Variants of a helical minibinder against mycobacterial XerC

The starting design was an 87-residue minibinder that lay with its first two helices against the Tyr recombinase domain of the tyrosine recombinase XerC from Mycobacterium sp. All structures, and the effect of each mutation on binding, were computed rather than measured.

Target sequence: TLPAVLRQDQARDALDAANSGAQQGDPLALRDRLIVEMLYATGIRVSELCGLDIDDVDTSRRLLRVLGKGDKQRTVPFGEPAEQALRAWLTSGRPALATAESGPALLLGARGRRLDPRQARTVVHETVGAVAGAPDIGPHGLRHSAATHLLEGGADLRIVQELLGHSTLATTQLYTHVTVARLRAVHD

Starting design: MSSDEVMRELDKIADKIEDEEDYPIMEEASSEAFSIYVKLSFGEVEGLDEKLDIAVERLTKIIEKYPQFKDILEKIIRTLREAVANR

Computed backbone of the complex, before any changes:
Amino acid sequence: TLPAVLRQDQARDALDAANSGAQQGDPLALRDRLIVEMLYATGIRVSELCGLDIDDVDTSRRLLRVLGKGDKQRTVPFGEPAEQALRAWLTSGRPALATAESGPALLLGARGRRLDPRQARTVVHETVGAVAGAPDIGPHGLRHSAATHLLEGGADLRIVQELLGHSTLATTQLYTHVTVARLRAVHD
Amino acid sequence: MSSDEVMRELDKIADKIEDEEDYPIMEEASSEAFSIYVKLSFGEVEGLDEKLDIAVERLTKIIEKYPQFKDILEKIIRTLREAVANR
Repeated sequence: TLPAVLRQDQARDALDAANSGAQQGDPLALRDRLIVEMLYATGIRVSELCGLDIDDVDTSRRLLRVLGKGDKQRTVPFGEPAEQALRAWLTSGRPALATAESGPALLLGARGRRLDPRQARTVVHETVGAVAGAPDIGPHGLRHSAATHLLEGGADLRIVQELLGHSTLATTQLYTHVTVARLRAVHD
Repeated sequence: MSSDEVMRELDKIADKIEDEEDYPIMEEASSEAFSIYVKLSFGEVEGLDEKLDIAVERLTKIIEKYPQFKDILEKIIRTLREAVANR
């Protein structure tokens, strides 16, 4: 059977708590909401998330350009909840934290530099830890939970493997409009 | 160990990796282990030995630098080997 770390209802509760925490518009809360929403929506690695630049994100098409190990690039779709978190972050969060040292980094630490994977790991632990009965997991567990939930929802195994950056099945069809729309429908 | 226990323990270890240069090694090992379990769940055997080899290689590098994780990582390696072999 597929590994399952977090139940779908527990994942929903964690994301709902992050959304509630960000309602006041605090820049770090907006960032933290985006961290968990994007990791869950896409299943990318925390190191990949922290490495994203603003230009790697196409908010209107809901696509990420992800640079993986060995400089391999892939395109990953995300759904409406992650888009909403992204827009809130870009509009209200990032401008409040950005400094001359931020460069093109999408996600920032409190001092305005590129977000450290260790900090992102802490955010995931804290967000999941707020959910009663949920196991203590970090970004790997959240990433694997997202993949498991996609497969349970009917996503194609090859598509999930490509999202996770494992695939030797490199075909341009996996990133076509049809493939992206199907993944969005499963997520949404 | 169950697949859930394997993945949970790998996640715990990744959080304790002190050298950021080693974190991607742990991420790749976890990704390969998860992919093995996904393939086994669907009865796919192609590529399993290659994924196992990568996972073992990466975990062995972590053991060499972080020997405090040796016992649990060796158990995980044995678990993965048995899962692949019994397929």

Binder helix 1 ran from target Pro3 past His140 to His125. Helix 2 presented Glu27 and Glu28 to the region around target Arg45 and Lys69. Further along, binder Phe34, Val38 and Phe42 covered a largely nonpolar target surface that included Pro3, Leu151, Leu157 and Leu164.

1. Glu20Tyr was evaluated, and the verdict was a predicted loss. In helix 2, the glutamate had sat near the like charge of target Asp116. Tyrosine removed that charge, but the variant could not be placed reliably on the target, so no contacts explained the loss. The starting sequence remained the working design.

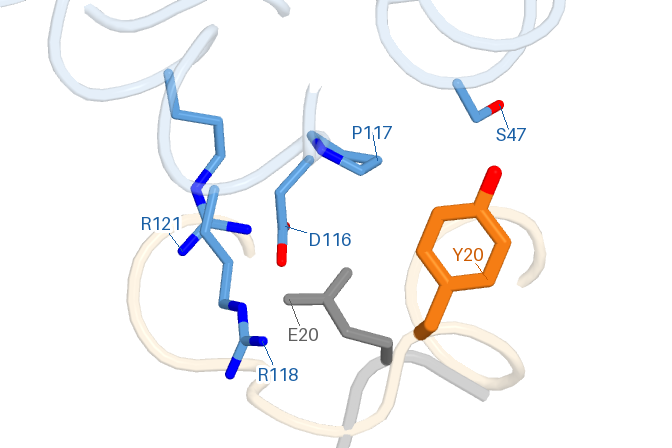
Glu20Tyr near target Asp116, Arg118 and Arg121, with the old side chain gray, the new one orange and target residues blue. Each close-up shows one of several predicted models, with close polar atoms joined by dashes; only those that persist from model to model count as bonds in the text.

2. On this prediction, Ser30Leu made binding slightly weaker. The small helix 2 serine had rested against target His140. Leucine may have been too bulky there, although its pose was too uncertain to show this. Serine was retained.

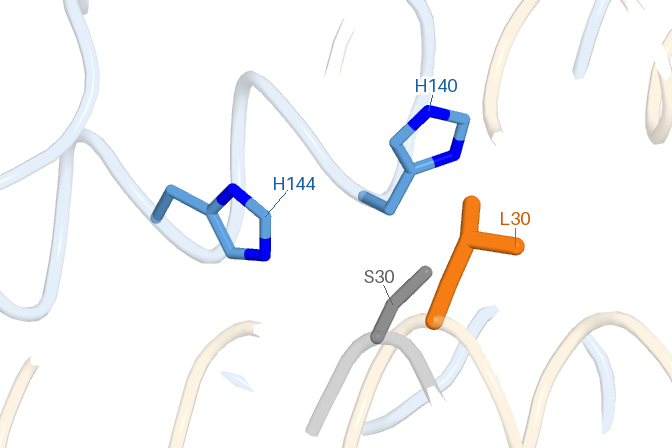
Ser30Leu beside target His140 and His144.

3. Here Asp11Tyr + Glu27Gly + Phe34Gln was examined, and predicted binding was diminished. Binder Asp11 had hydrogen-bonded to the target backbone around His140, binder Glu27 to target Val46 and Ser47, and binder Phe34 had lain against target Pro3, His144, Ala147 and Leu164. No dependable pose emerged, and the loss could not be assigned to any one mutation. The set was dropped.

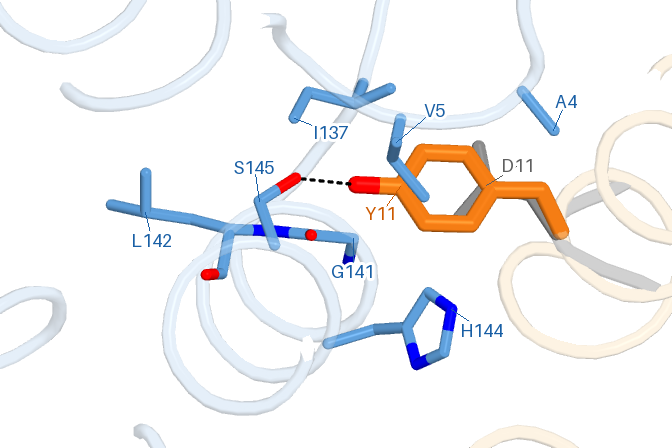
Asp11Tyr near target Ile137, Gly141 and His144, with the old binder laid onto the new pose.

4. Introducing Lys39Thr slightly raised the binder's predicted affinity. The helix 2 lysine had only grazed target Gln161, whereas threonine hydrogen-bonded to it, as did binder Ser35. A short polar side chain seemed to suit this spot, even though binder Asp11 and Ser41 lost bonds to the target backbone. Thr39 entered the working design.

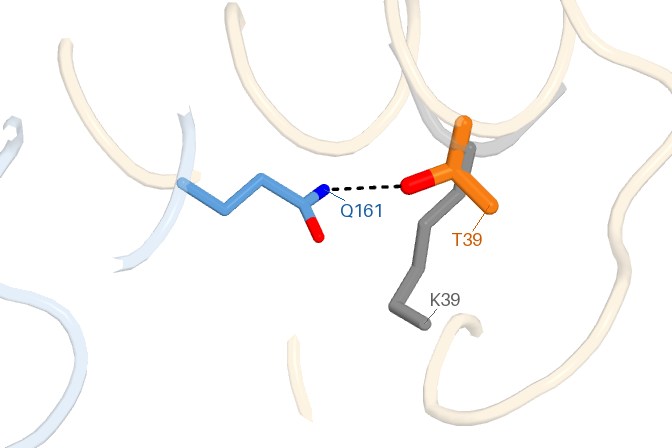
Lys39Thr beside target Gln161.

5. Introduced into the working design, Asp11Val + Tyr23Glu + Phe42Leu produced no net change in modelled binding. Val11 lay against target His140 and Gly141 without the aspartate's hydrogen bond to Gly138. Glu23 exchanged some of the tyrosine's packing for a salt bridge with target Arg121, and Leu42 touched target Leu157 but no longer Leu151. The pose shifted, and gains and losses may have cancelled. None of these mutations was kept.

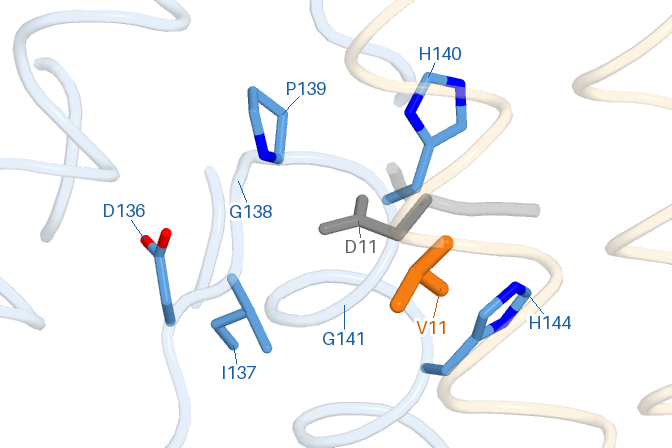
Asp11Val among target Gly138, His140 and Gly141.

6. With Asp11Tyr made alone, the binder was expected to bind better. The helix 1 aspartate had touched target His140 and hydrogen-bonded to the Gly138 backbone. Tyrosine spread across target Ile137, His140, Gly141 and His144 and hydrogen-bonded to His144. A broad ring with a polar tip appeared to fit this histidine-lined surface, suggesting that variant 3 had suffered from its other mutations. Tyr11 was carried forward.

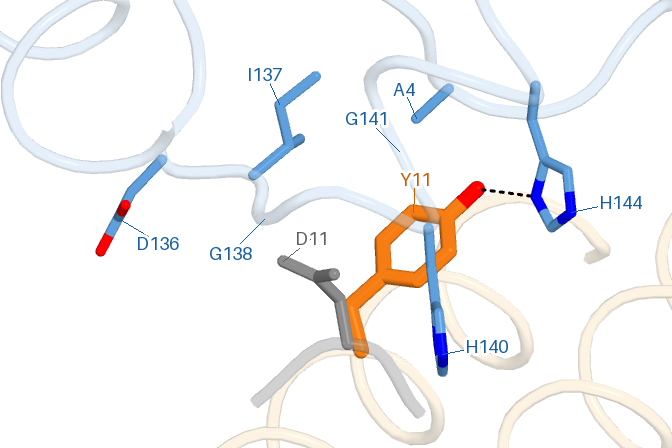
Asp11Tyr among target Ile137, His140, Gly141 and His144.

7. Ala33Val was evaluated, and the computed verdict was neutral. Neither side chain made a lasting target contact from this helix 2 position, and the contacts that shifted elsewhere brought no net benefit. Alanine stayed.

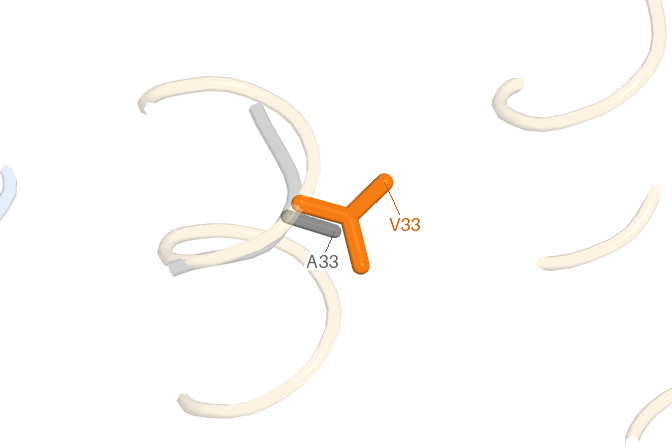
Ala33Val, with no target residue close enough to be drawn.

8. Glu28Asp was predicted to make binding slightly stronger. The helix 2 glutamate had formed a salt bridge with target Lys69, while aspartate paired with both Lys69 and Arg45. The shorter side chain probably held the same charge in a better place. Asp28 was kept.

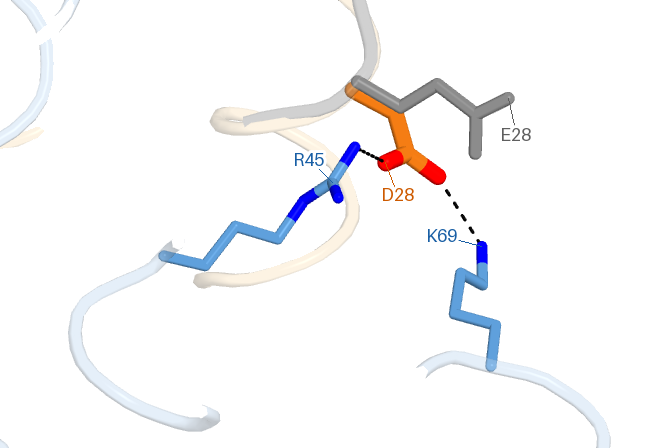
Glu28Asp with target Arg45 and Lys69.

9. When Ser3Lys was examined, modelled binding was slightly enhanced. Near the start of helix 1, serine had scarcely reached target Thr1 and Pro3. Lysine lay against Pro3 and hydrogen-bonded to Thr1, including its backbone, plausibly because it combined length with a terminal amine. Lys3 joined the working design.

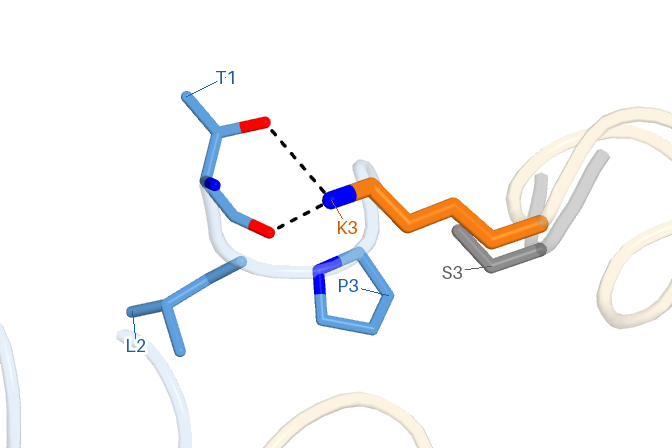
Ser3Lys beside target Thr1, Leu2 and Pro3.

10. Introducing Ser41Asn left predicted affinity about where it was. Late in helix 2, asparagine preserved the serine's hydrogen bond to the target Thr1 backbone and added packing against Thr1 and Leu2. Losses elsewhere, including the salt bridge from binder Asp28 to target Arg45, may have offset this. Serine was retained.

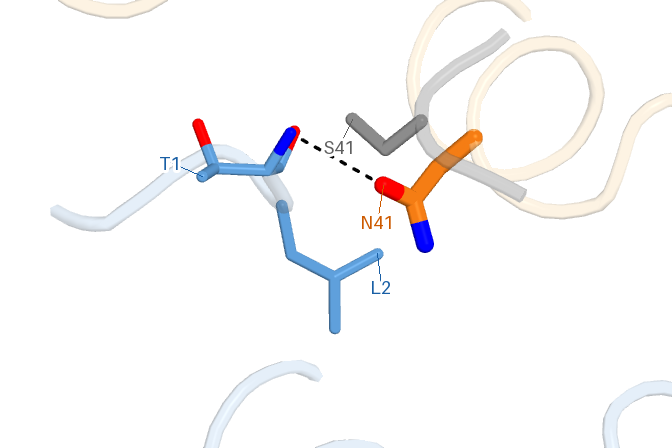
Ser41Asn beside target Thr1 and Leu2.

11. Introduced into the current working design, Glu20Tyr produced no net change in computed binding. By now the glutamate formed salt bridges with target Arg118 and Arg121. Tyrosine traded these for a hydrogen bond to target Asp116 and packing against Asp116 and Pro117. The contrast with variant 1 suggested that the mutation's cost depended on the rest of the interface. Glutamate stayed.

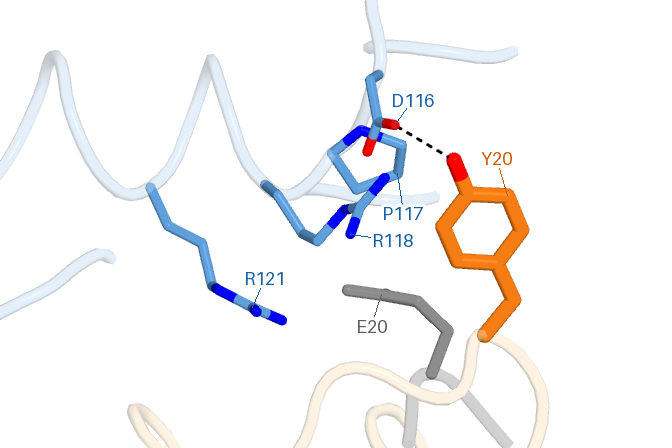
Glu20Tyr among target Asp116, Pro117, Arg118 and Arg121.

12. With Phe34Gln in place, the binder was expected to bind far worse. Glutamine hydrogen-bonded to target His144 and still touched Leu164, but gave up the ring's contacts with Pro3 and Ala147. Binder Lys3 and Asp4 also lost hydrogen bonds to the target backbone. New polar bonds apparently could not replace an aromatic ring in this mostly nonpolar site, and Phe34 was retained.

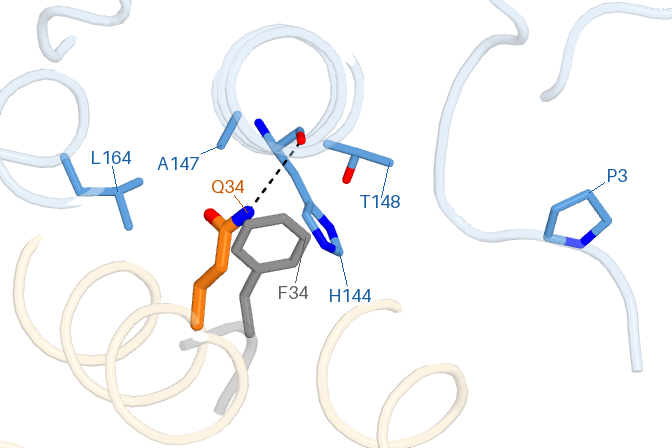
Phe34Gln among target Pro3, His144, Ala147 and Leu164.

13. Lys3Val was evaluated, and the verdict was a slight predicted loss. Valine still rested on target Pro3, but its side chain could not make the lysine's hydrogen bonds to target Thr1. Together with variant 9, this suggested that both reach and a hydrogen-bond donor helped here. Lysine stayed.

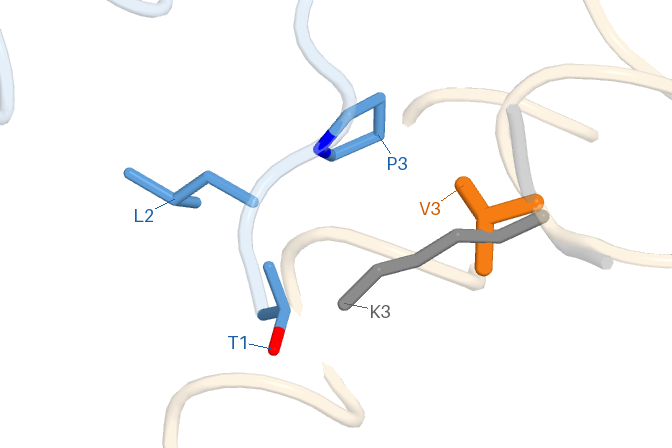
Lys3Val beside target Thr1, Leu2 and Pro3.

14. On this prediction, Ser31Gln made binding slightly weaker. In the middle of helix 2, serine had hydrogen-bonded to target Arg143. Glutamine kept that bond, added others to target His144 and His166, and touched Leu164. These added contacts did not explain the decline, though binder Tyr11 and Glu20 lost some packing. The mutation was dropped.

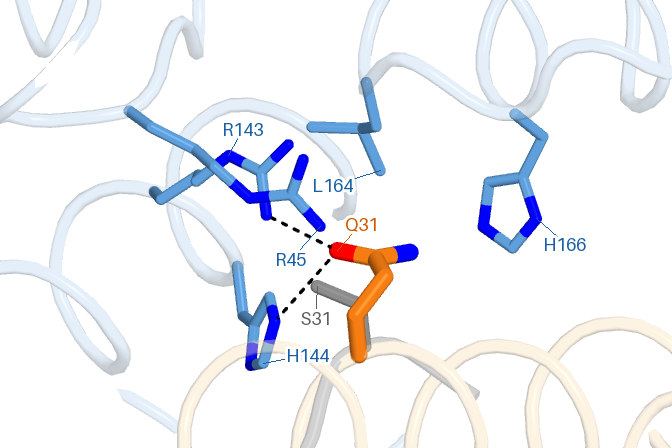
Ser31Gln among target Arg143, His144, Leu164 and His166.

15. Here Ser31Asp was examined, and predicted binding was enhanced. In place of the serine's hydrogen bond, aspartate formed salt bridges with target Arg45 and Arg143 and a hydrogen bond to His144. Comparison with the larger, neutral glutamine suggested that these arginines favored a compact negative charge. Asp31 was carried forward.

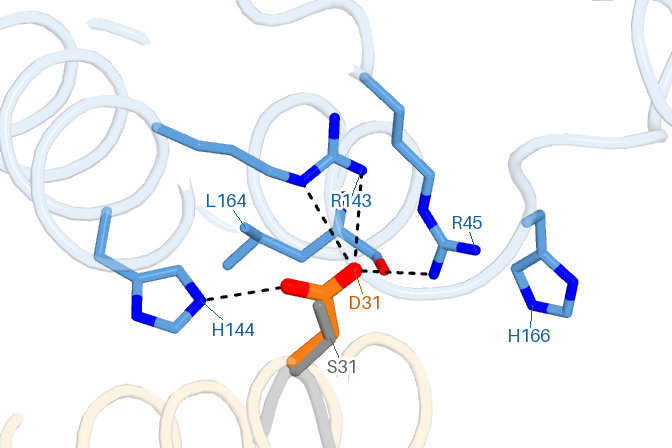
Ser31Asp among target Arg45, Arg143 and His144.

16. Introducing Pro24Glu + Glu32Ala + Ser35Leu raised the binder's predicted affinity. The original residues, all in helix 2, had only brushed the target. Glu24 now hydrogen-bonded to target Ser47, binder Ala32 made no lasting contact, and binder Leu35 settled against target Gln161, Leu164 and His166. Either the new bond or the wider nonpolar contact could have helped, but no variant separated the mutations. The whole set was kept.

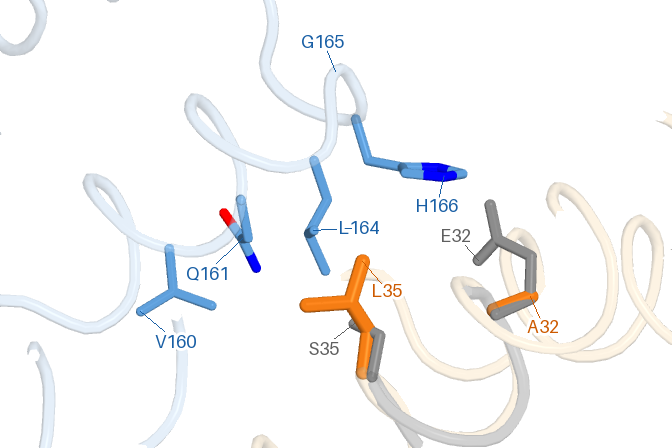
Ser35Leu and Glu32Ala near target Gln161, Leu164, Gly165 and His166.

Variant 16 was the best design overall, with predicted binding far better than at the start and a confidently modelled interface. It carried Ser3Lys + Asp11Tyr + Pro24Glu + Glu28Asp + Ser31Asp + Glu32Ala + Ser35Leu + Lys39Thr.

Final design: MSKDEVMRELYKIADKIEDEEDYEIMEDASDAAFLIYVTLSFGEVEGLDEKLDIAVERLTKIIEKYPQFKDILEKIIRTLREAVANR

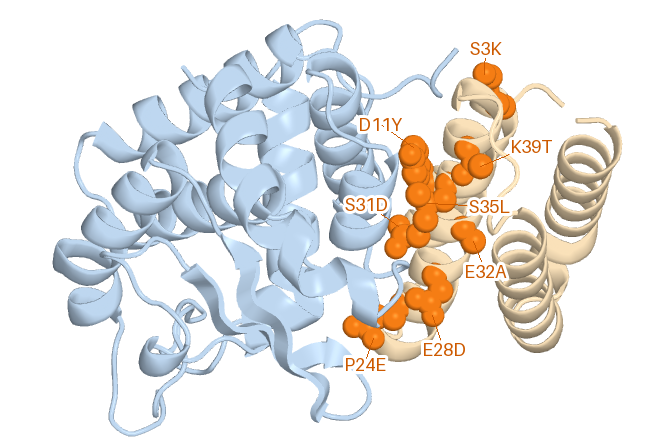
The whole final complex, with the target pale blue, the binder pale orange and side chains that differ from the start as orange spheres.

Against this target, the predictions favored aromatic anchors at binder positions 11 and 34: tyrosine across target His140, Gly141 and His144, and phenylalanine against target Pro3, His144, Ala147 and Leu164. Binder Leu35, Val38 and Phe42 extended the nonpolar face, though none was tested alone. The predictions also favored acidic side chains opposite target Arg45, Lys69 and Arg143, particularly short aspartates at binder positions 28 and 31 alongside Glu27. Smaller gains came from lysine at binder position 3, reaching target Thr1, and threonine at 39, although its bond to target Gln161 did not persist in the final complex.

The change most clearly disfavored was replacing the binder's Phe34 ring with polar glutamine. Milder ones to avoid were leucine at 30, glutamine at 31 and valine at 3, while tyrosine at 20 was neutral at best. Extra contacts alone did not ensure better predicted binding, which seemed to depend more on matching each side chain's size and charge to the surface opposite it.